# Designing a nanobody against GTP cyclohydrolase 1 type 2

The target is GTP cyclohydrolase 1 type 2 from Clostridium, possibly a single domain of it.

Target sequence: MNYTKVKFEIYLPFDFVEKLREGINRTGALTVGKYDNCISITEVSGYYRPLKGSDPYLGKANSLSIQKEAKMEFTCSKDLALEVINVIKNIHPYEEPVYNIIPVIN

Starting nanobody, numbered sequentially along the chain: QVQLVESGGGLVQAGGSLRLSCAASGFALSSASTYWYRQAPGKEREWVAAIYRVNGNIEYADSVKGRFTISRDNAKNTVYLQMNSLKPEDTAVYYCYVIRSNSYWGQGTQVTVSA

A model of the two together, with the target as the first chain:
């Protein structure tokens, strides 16, 4: 079965949730019927250790960090995936933003 | 075939204005999102402004808000970047970047702002 939609799962600091939501919403990716800005937010505990040569937004190089982060989720047309990726890269504070793009049938 | 041609760059004194153009052929810019990026010598390319295909929604980087205006003329298939109150730190090569099903970069146009 071919898919026409993808689910995004994006991990980010809570203080960037509103900026990223606004940016993604401008692409049209958060529109569901007569509603826009349609996202879900979950609080998660993010585990990571910044390695030497990194420029971490949070945490310290070479020390295990445990930080509360937001997990932002939404579904959009696969035709908008490249635009959403571009917005993530423009707005996300991390050097290497963590996100997943998952084909969905719905 | 798809082509993007930037124009309108040049040398201008601080406080001056320039208007950049990104003219497209091979597809309609109204069906695509268009971004302006810039790259100063020795720096990474940075995003400046966007005009999205959905309703022509517009977004600016904080460093240019209130000074730069992005717009699209569908009849001419051209996106513009009006740059006012230019500062020496705005000196860069400015690139047009277009996303539809694929993405495309223009060749860039040099903007130099003298003190």
């Amino acid at each position: 079965m071919n898919y026409t939609k993808v689910k995004f799962e994006i991990y980010l600091p809570f203080d960037f949730v509103e900026k990223l939501r606004e940016g993604i919403n401008r692409t049209g990716a958060l529109t569901v019927g007569k509603y826009d800005n349609c996202i879900s937010i979950t609080e998660v505990s993010g585990y990571y250790r910044p390695l030497k040569g990194s420029d971490p937004y949070l945490g310290k190089a070479n020390s295990l960090s445990i930080q509360k982060e937001a997990k932002m989720e939404f579904t959009c047309s696969k035709d908008l995936a490249l635009e959403v990726i571009n917005v993530i890269k423009n707005i996300h504070p991390y050097e290497e933003p963590v996100y997943n793009i998952i084909p969905v049938i719905n | 075939q798809v082509q993007l041609v930037e124009s309108g760059g040049g040398l201008v004194q601080a406080g001056g204005s320039l208007r950049l153009s990104c003219a497209a052929s091979g597809f309609a810019l109204s069906s695509a999102s268009t971004y302006w990026y810039r790259q100063a010598p020795g720096k990474e390319r940075e995003w400046v402004a966007a005009i999205y295909r959905v309703n022509g929604n517009i977004e600016y980087a904080d460093s240019v808000k209130g000074r730069f205006t992005i717009s699209r003329d569908n009849a001419k298939n051209t996106v513009y970047l009006q740059m006012n109150s230019l500062k020496p730190e705005d000196t860069a090569v400015y690139y047009c970047y277009v996303i539809r099903s694929n993405s495309y970069w223009g060749q860039g146009t040099q903007v130099t702002v003298s003190a």

Every structure and binding outcome here is predicted, and none is measured.

## Design 1

Problem: Do S33R and V54N together compromise predicted binding?

Solution: Yes, it falls below the starting design, our first reference. There, the binder's Ser33 in CDR1 hydrogen-bonds to target Glu83, and its Val54 in CDR2 packs against target Thr27 and Gly28. The mutant has no reliable pose, and either change could be responsible.

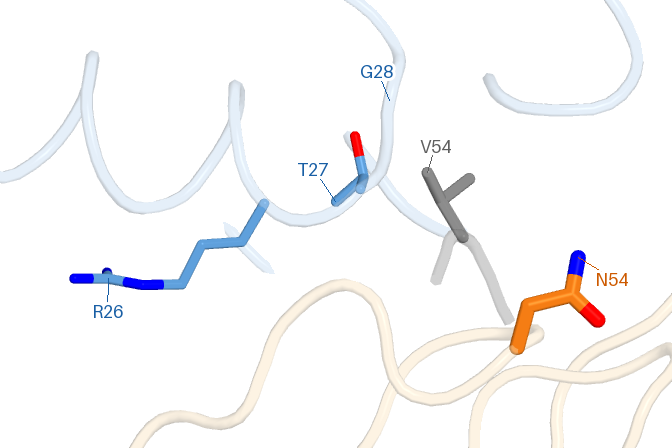
V54N overlaid on the reference pose near target Arg26, Thr27 and Gly28, with the old side chain gray, the new one orange and the target blue. Each close-up shows one of several predicted models, with close polar atoms joined by dashes; the description keeps to bonds found in a majority of the models.

## Design 2

Problem: Could E59D give the binder a tighter hold?

Solution: Yes, the predicted hold is tighter, and this becomes the reference. Like glutamate, the shorter aspartate in CDR2 packs against target Arg26 and forms a salt bridge with it. The unchanged contacts do not explain the gain.

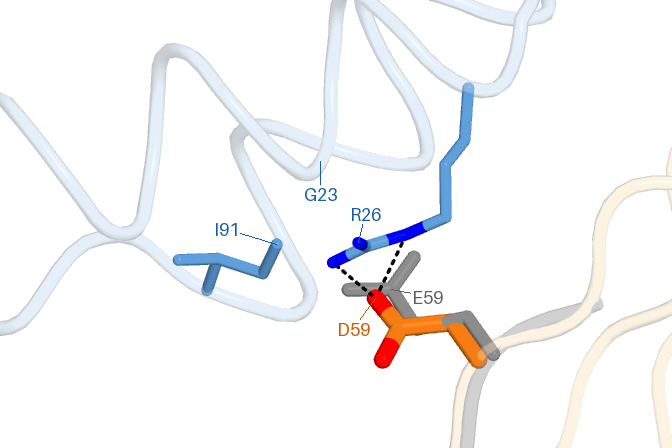
E59D near target Gly23, Arg26 and Ile91.

## Design 3

Problem: How would R100N change the interaction?

Solution: It likely wouldn't, by prediction, so the reference stays. The binder's Arg100 in CDR3 only grazes target Asp79, and asparagine makes no lasting contact, while binder Ser33 gains packing against target Glu83. Position 100 seems peripheral.

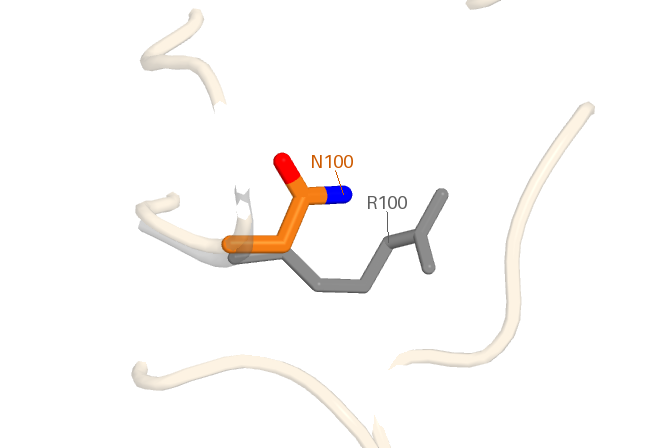
R100N, with no target residue near enough to draw.

## Design 4

Problem: Is there any binding benefit from R53N?

Solution: None; it is a large predicted liability. The binder's Arg53 in CDR2 forms a salt bridge with target Glu83 and a hydrogen bond to the backbone of target Asp79. Asparagine yields no dependable pose, probably because it lacks the charge and reach for this acidic patch.

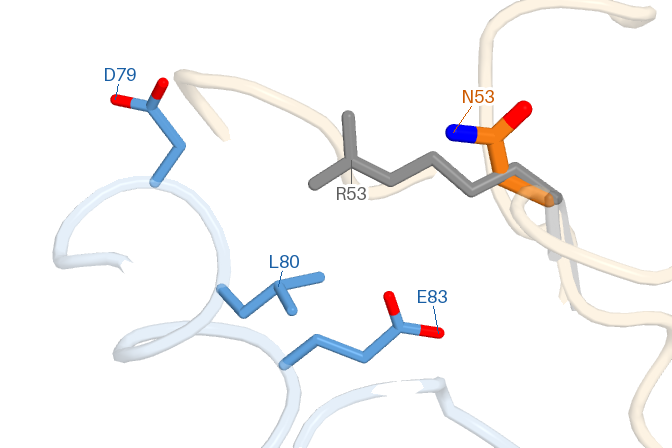
R53N near target Asp79, Leu80 and Glu83.

## Design 5

Problem: Do S33I and V54F leave binding better or worse than the reference?

Solution: Far worse, as modelled, with no trustworthy pose. Isoleucine lacks the hydroxyl that binder Ser33 offers target Glu83, and phenylalanine may crowd target Thr27 and Gly28, where valine fits. We cannot separate the two effects.

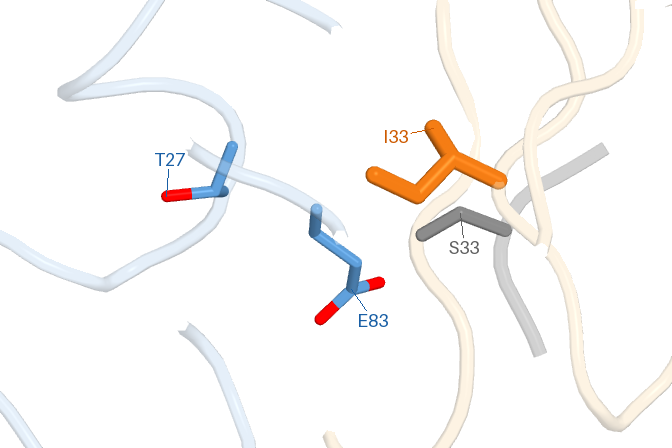
S33I near target Thr27 and Glu83.

## Design 6

Problem: Does Y52W compromise binding?

Solution: Yes, predicted binding suffers badly. The binder's Tyr52 in CDR2 rests against target Arg26, Thr27 and Val87, bridging two helices. With tryptophan the pose becomes uncertain, suggesting that its larger ring system does not fit there.

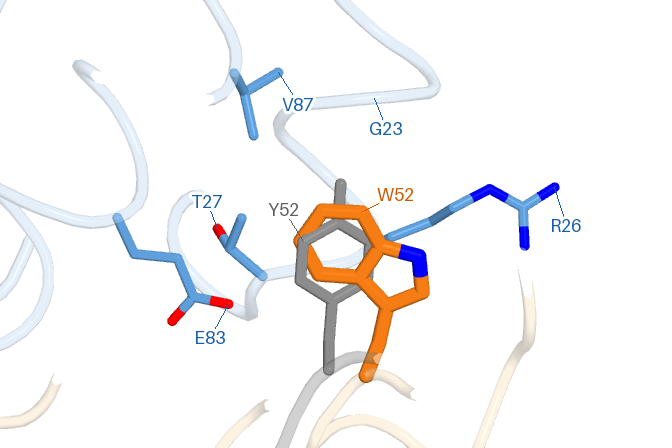
Y52W near target Arg26, Thr27 and Val87.

## Design 7

Problem: Could Y52F and D59T together tighten the hold?

Solution: No, the computed hold is looser. The binder's Phe52 keeps tyrosine's packing partners, while its Thr59 still lies against target Arg26 but trades the salt bridge for a hydrogen bond. Either that trade or the missing tyrosine hydroxyl might matter.

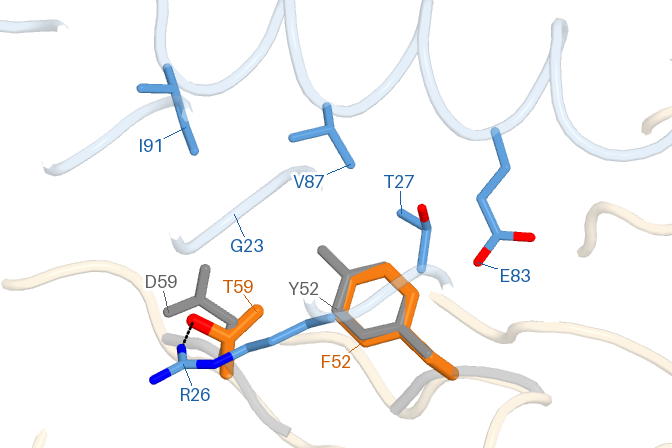
Y52F and D59T near target Gly23, Arg26, Thr27 and Val87.

## Design 8

Problem: How would D59L alter the interaction?

Solution: Its predicted strength stays about level, and we keep Asp59. Leucine gives up the salt bridge but packs against target Gly23 as well as Arg26. Elsewhere in the binder, Ser33 gains packing on target Glu83, while Tyr52 loses target Val87 and Ile99 loses target Asn86. Charge at position 59 appears dispensable, perhaps because nonpolar contact can compensate.

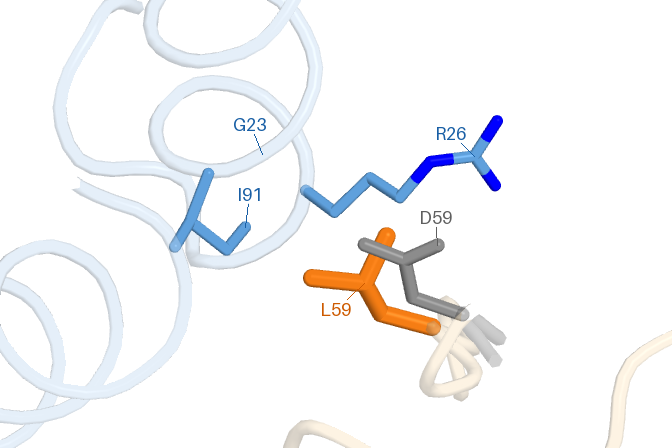
D59L near target Gly23, Arg26 and Ile91.

## Design 9

Problem: Is anything gained from Y52D with R100W?

Solution: No, predicted binding is much weaker, and no convincing pose emerges. Aspartate removes the binder's ring from target Arg26, Thr27 and Val87, while tryptophan adds bulk where arginine only brushes target Asp79. Position 52 is the likelier cause, though neither mutation is tested alone.

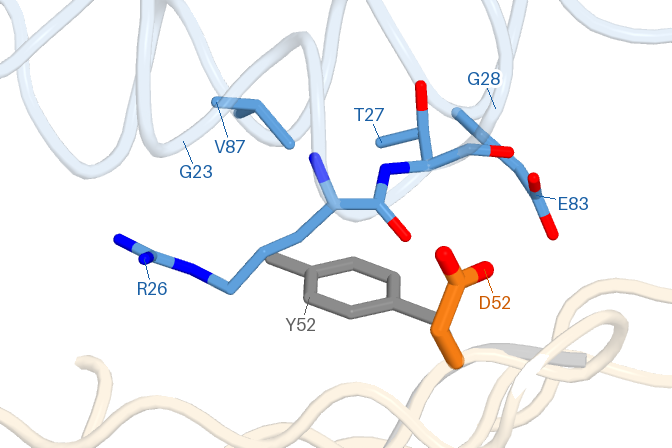
Y52D overlaid on the reference pose near target Arg26, Thr27 and Val87.

## Design 10

Problem: Does I99V bind better or worse than the reference?

Solution: Neither; predicted binding is about equal, so Ile99 stays in CDR3. The shorter valine keeps target Leu82 and Glu83 but no longer reaches Asn86. Binder Tyr37 also loses its hydrogen bond to that asparagine, while binder Ser33 gains packing on Glu83. A slightly smaller nonpolar side chain seems sufficient.

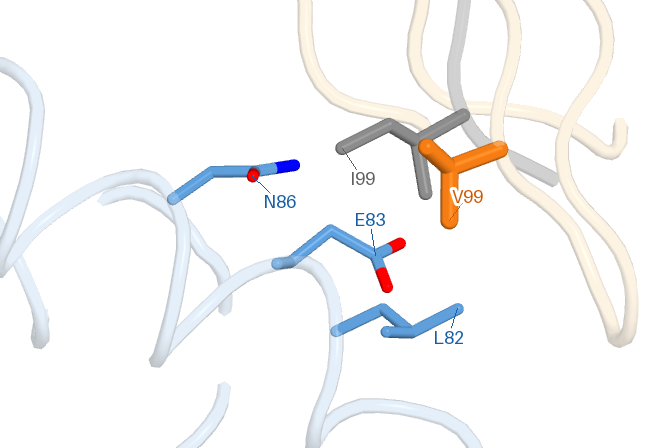
I99V near target Leu82, Glu83 and Asn86.

## Design 11

Problem: Does Y35K compromise binding?

Solution: Yes, predicted binding weakens. The binder's Tyr35 in CDR1 packs against target Asn86; lysine does too, and adds a hydrogen bond to it. That bond may not repay the cost of replacing a rigid ring with a flexible, charged chain.

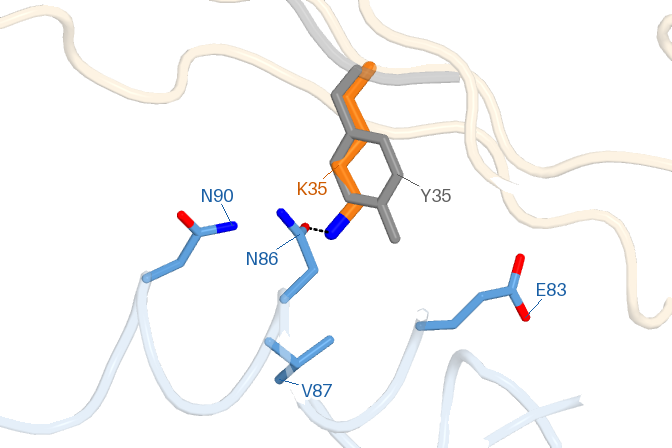
Y35K near target Glu83, Asn86, Val87 and Asn90.

## Design 12

Problem: Could Y52R give a tighter hold?

Solution: No, the modelled hold is far looser, without a credible pose. Arginine replaces the binder's ring against target Arg26, Thr27 and Val87. It probably fills that space poorly and may be repelled by Arg26.

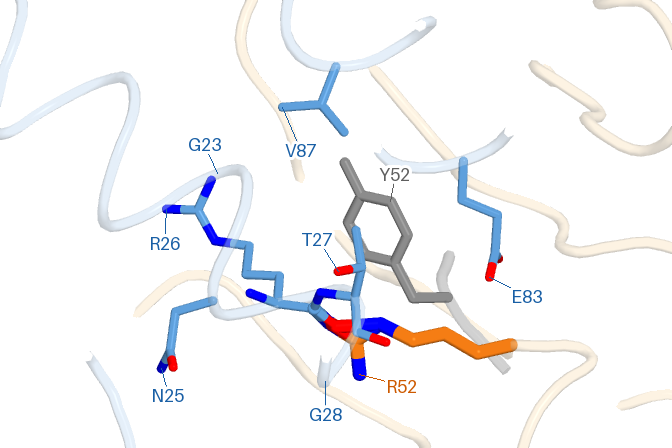
Y52R near target Arg26, Thr27 and Val87.

## Design 13

Problem: How would S33H and I99N change the interaction?

Solution: They are predicted to weaken it greatly, leaving the pose unresolved. Histidine puts a ring where the binder's small serine bonds to target Glu83. Asparagine puts a polar group where isoleucine packs against target Leu82, Glu83 and Asn86. Either could be disruptive.

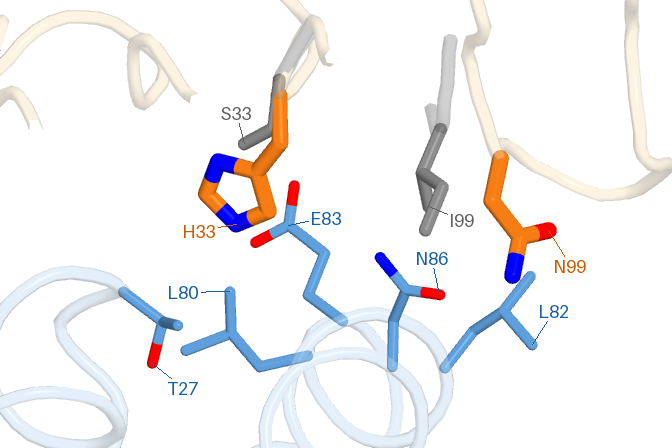
I99N and S33H overlaid on the reference pose near target Leu82, Glu83 and Asn86.

## Design 14

Problem: Is there any benefit from S33T with Y35F?

Solution: Yes, a large predicted benefit, making this the new reference. The binder's Thr33 keeps the hydrogen bond to target Glu83 and also packs against it, plausibly through its extra methyl group. Its Phe35 rests on target Asn86 just as tyrosine does. Binder Tyr37 gains packing on target Asn90, while binder Ile99 loses Asn86. Credit belongs to the pair, since neither is tested alone.

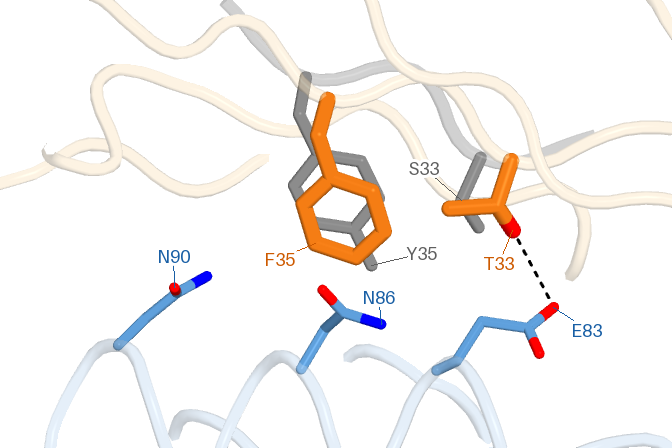
Y35F and S33T near target Glu83, Asn86 and Asn90.

## Design 15

Problem: On this reference, does R53N leave binding better or worse?

Solution: Far worse, by prediction, and again the pose is unreliable. The CDR1 changes apparently cannot replace the binder arginine's links to target Glu83 and the Asp79 backbone.

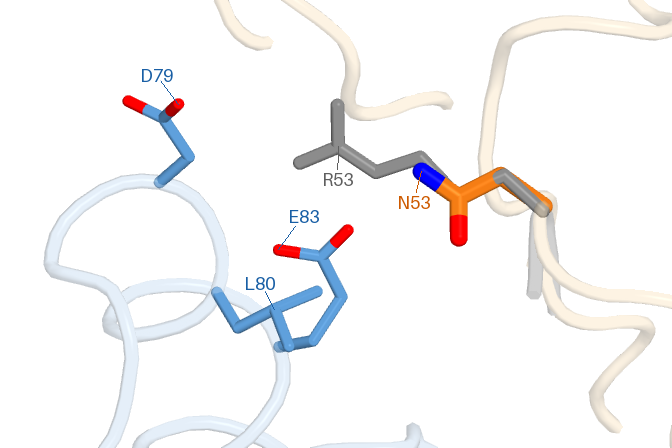
R53N overlaid on the reference pose near target Asp79, Leu80 and Glu83.

## Design 16

Problem: Do N57Y and Y97S compromise binding?

Solution: Yes, computed binding drops. In CDR2, the binder's Tyr57 keeps asparagine's packing against target Arg26 but loses its hydrogen bond to that residue's backbone. In CDR3, Ser97 gives up tyrosine's faint contact with target Asn86, which binder Ile99 now touches again. The lost bond is a plausible cause, but the pairing leaves this open.

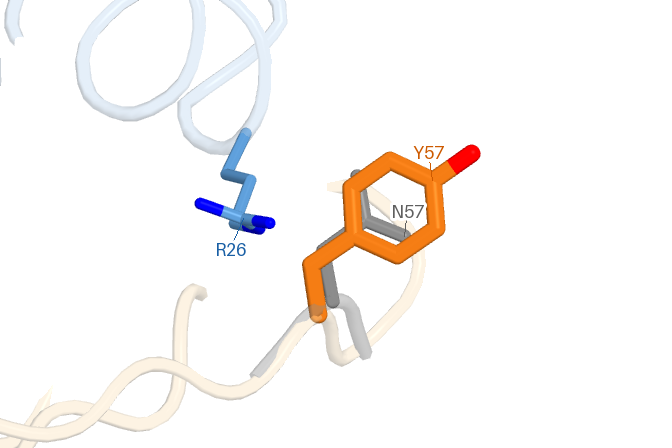
N57Y near target Arg26.

## Design 17

Problem: Could T33D and I99V tighten the hold?

Solution: No, the predicted hold is much looser, with no settled pose. Aspartate replaces the binder's hydroxyl partner for target Glu83 with a like charge, while valine trims the side chain lying against target Leu82 and Glu83. Since I99V alone is tolerated on the earlier reference, repulsion from Asp33 is the likelier explanation.

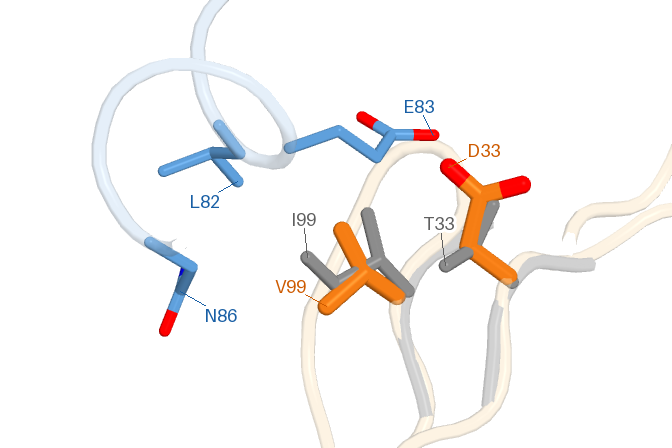
I99V and T33D overlaid on the reference pose near target Leu82, Glu83 and Asn86.

## Design 18

Problem: How would Y97L change the interaction?

Solution: Hardly at all, as modelled, so the reference stands. Tyrosine and leucine at binder position 97 both just skim target Asn86, suggesting that a ring is unnecessary here.

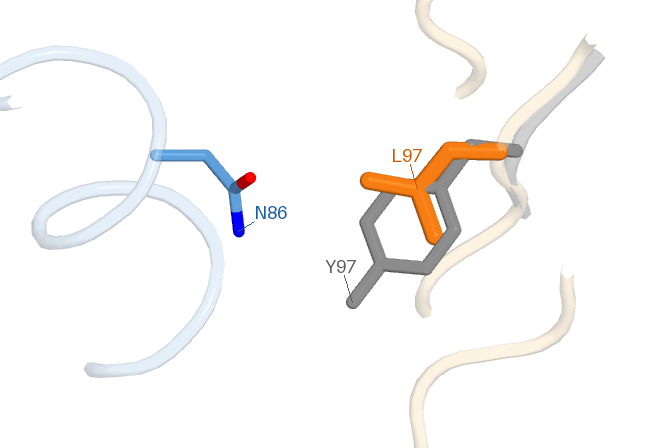
Y97L near target Asn86.

## What the target wants

The best overall is design 14, carrying S33T, Y35F and E59D. It is predicted to bind far better than the starting nanobody, with moderate confidence in its interface.

Final sequence: QVQLVESGGGLVQAGGSLRLSCAASGFALSSATTFWYRQAPGKEREWVAAIYRVNGNIDYADSVKGRFTISRDNAKNTVYLQMNSLKPEDTAVYYCYVIRSNSYWGQGTQVTVSA

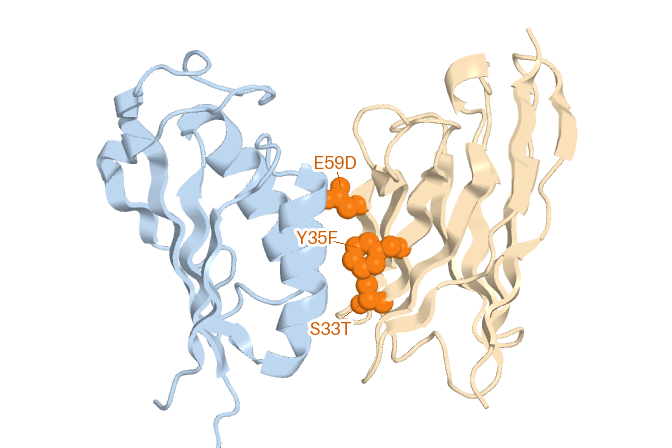
The final complex, with the target pale blue, the binder pale orange and the side chains that differ from the start as orange spheres.

Around target Glu83, the predictions favor arginine at binder position 53, which also reaches the Asp79 backbone, and a small hydroxyl-bearing residue at 33. Position 99 suits a branched nonpolar side chain against target Leu82. Along target Asn86 and Asn90, they favor a ring at binder position 35, with Phe35 and Thr33 the best pairing tried. The binder's framework Tyr37 and Trp47 also meet this helix, and its Asp62 pairs with target Lys19, but these three remain untested.

Around target Arg26 and Thr27, the predictions favor tyrosine at binder position 52 and either aspartate or leucine at 59. They support keeping binder Val54 and Asn57, though these change only in double mutants. Binder positions 97 and 100 each tolerate a substitution.

The predictions argue against asparagine at binder position 53, lysine at 35, and tryptophan or arginine at 52. More tentatively, from paired mutations, they discourage aspartate at 52, a polar residue at 99, and anything bulky or charged at 33.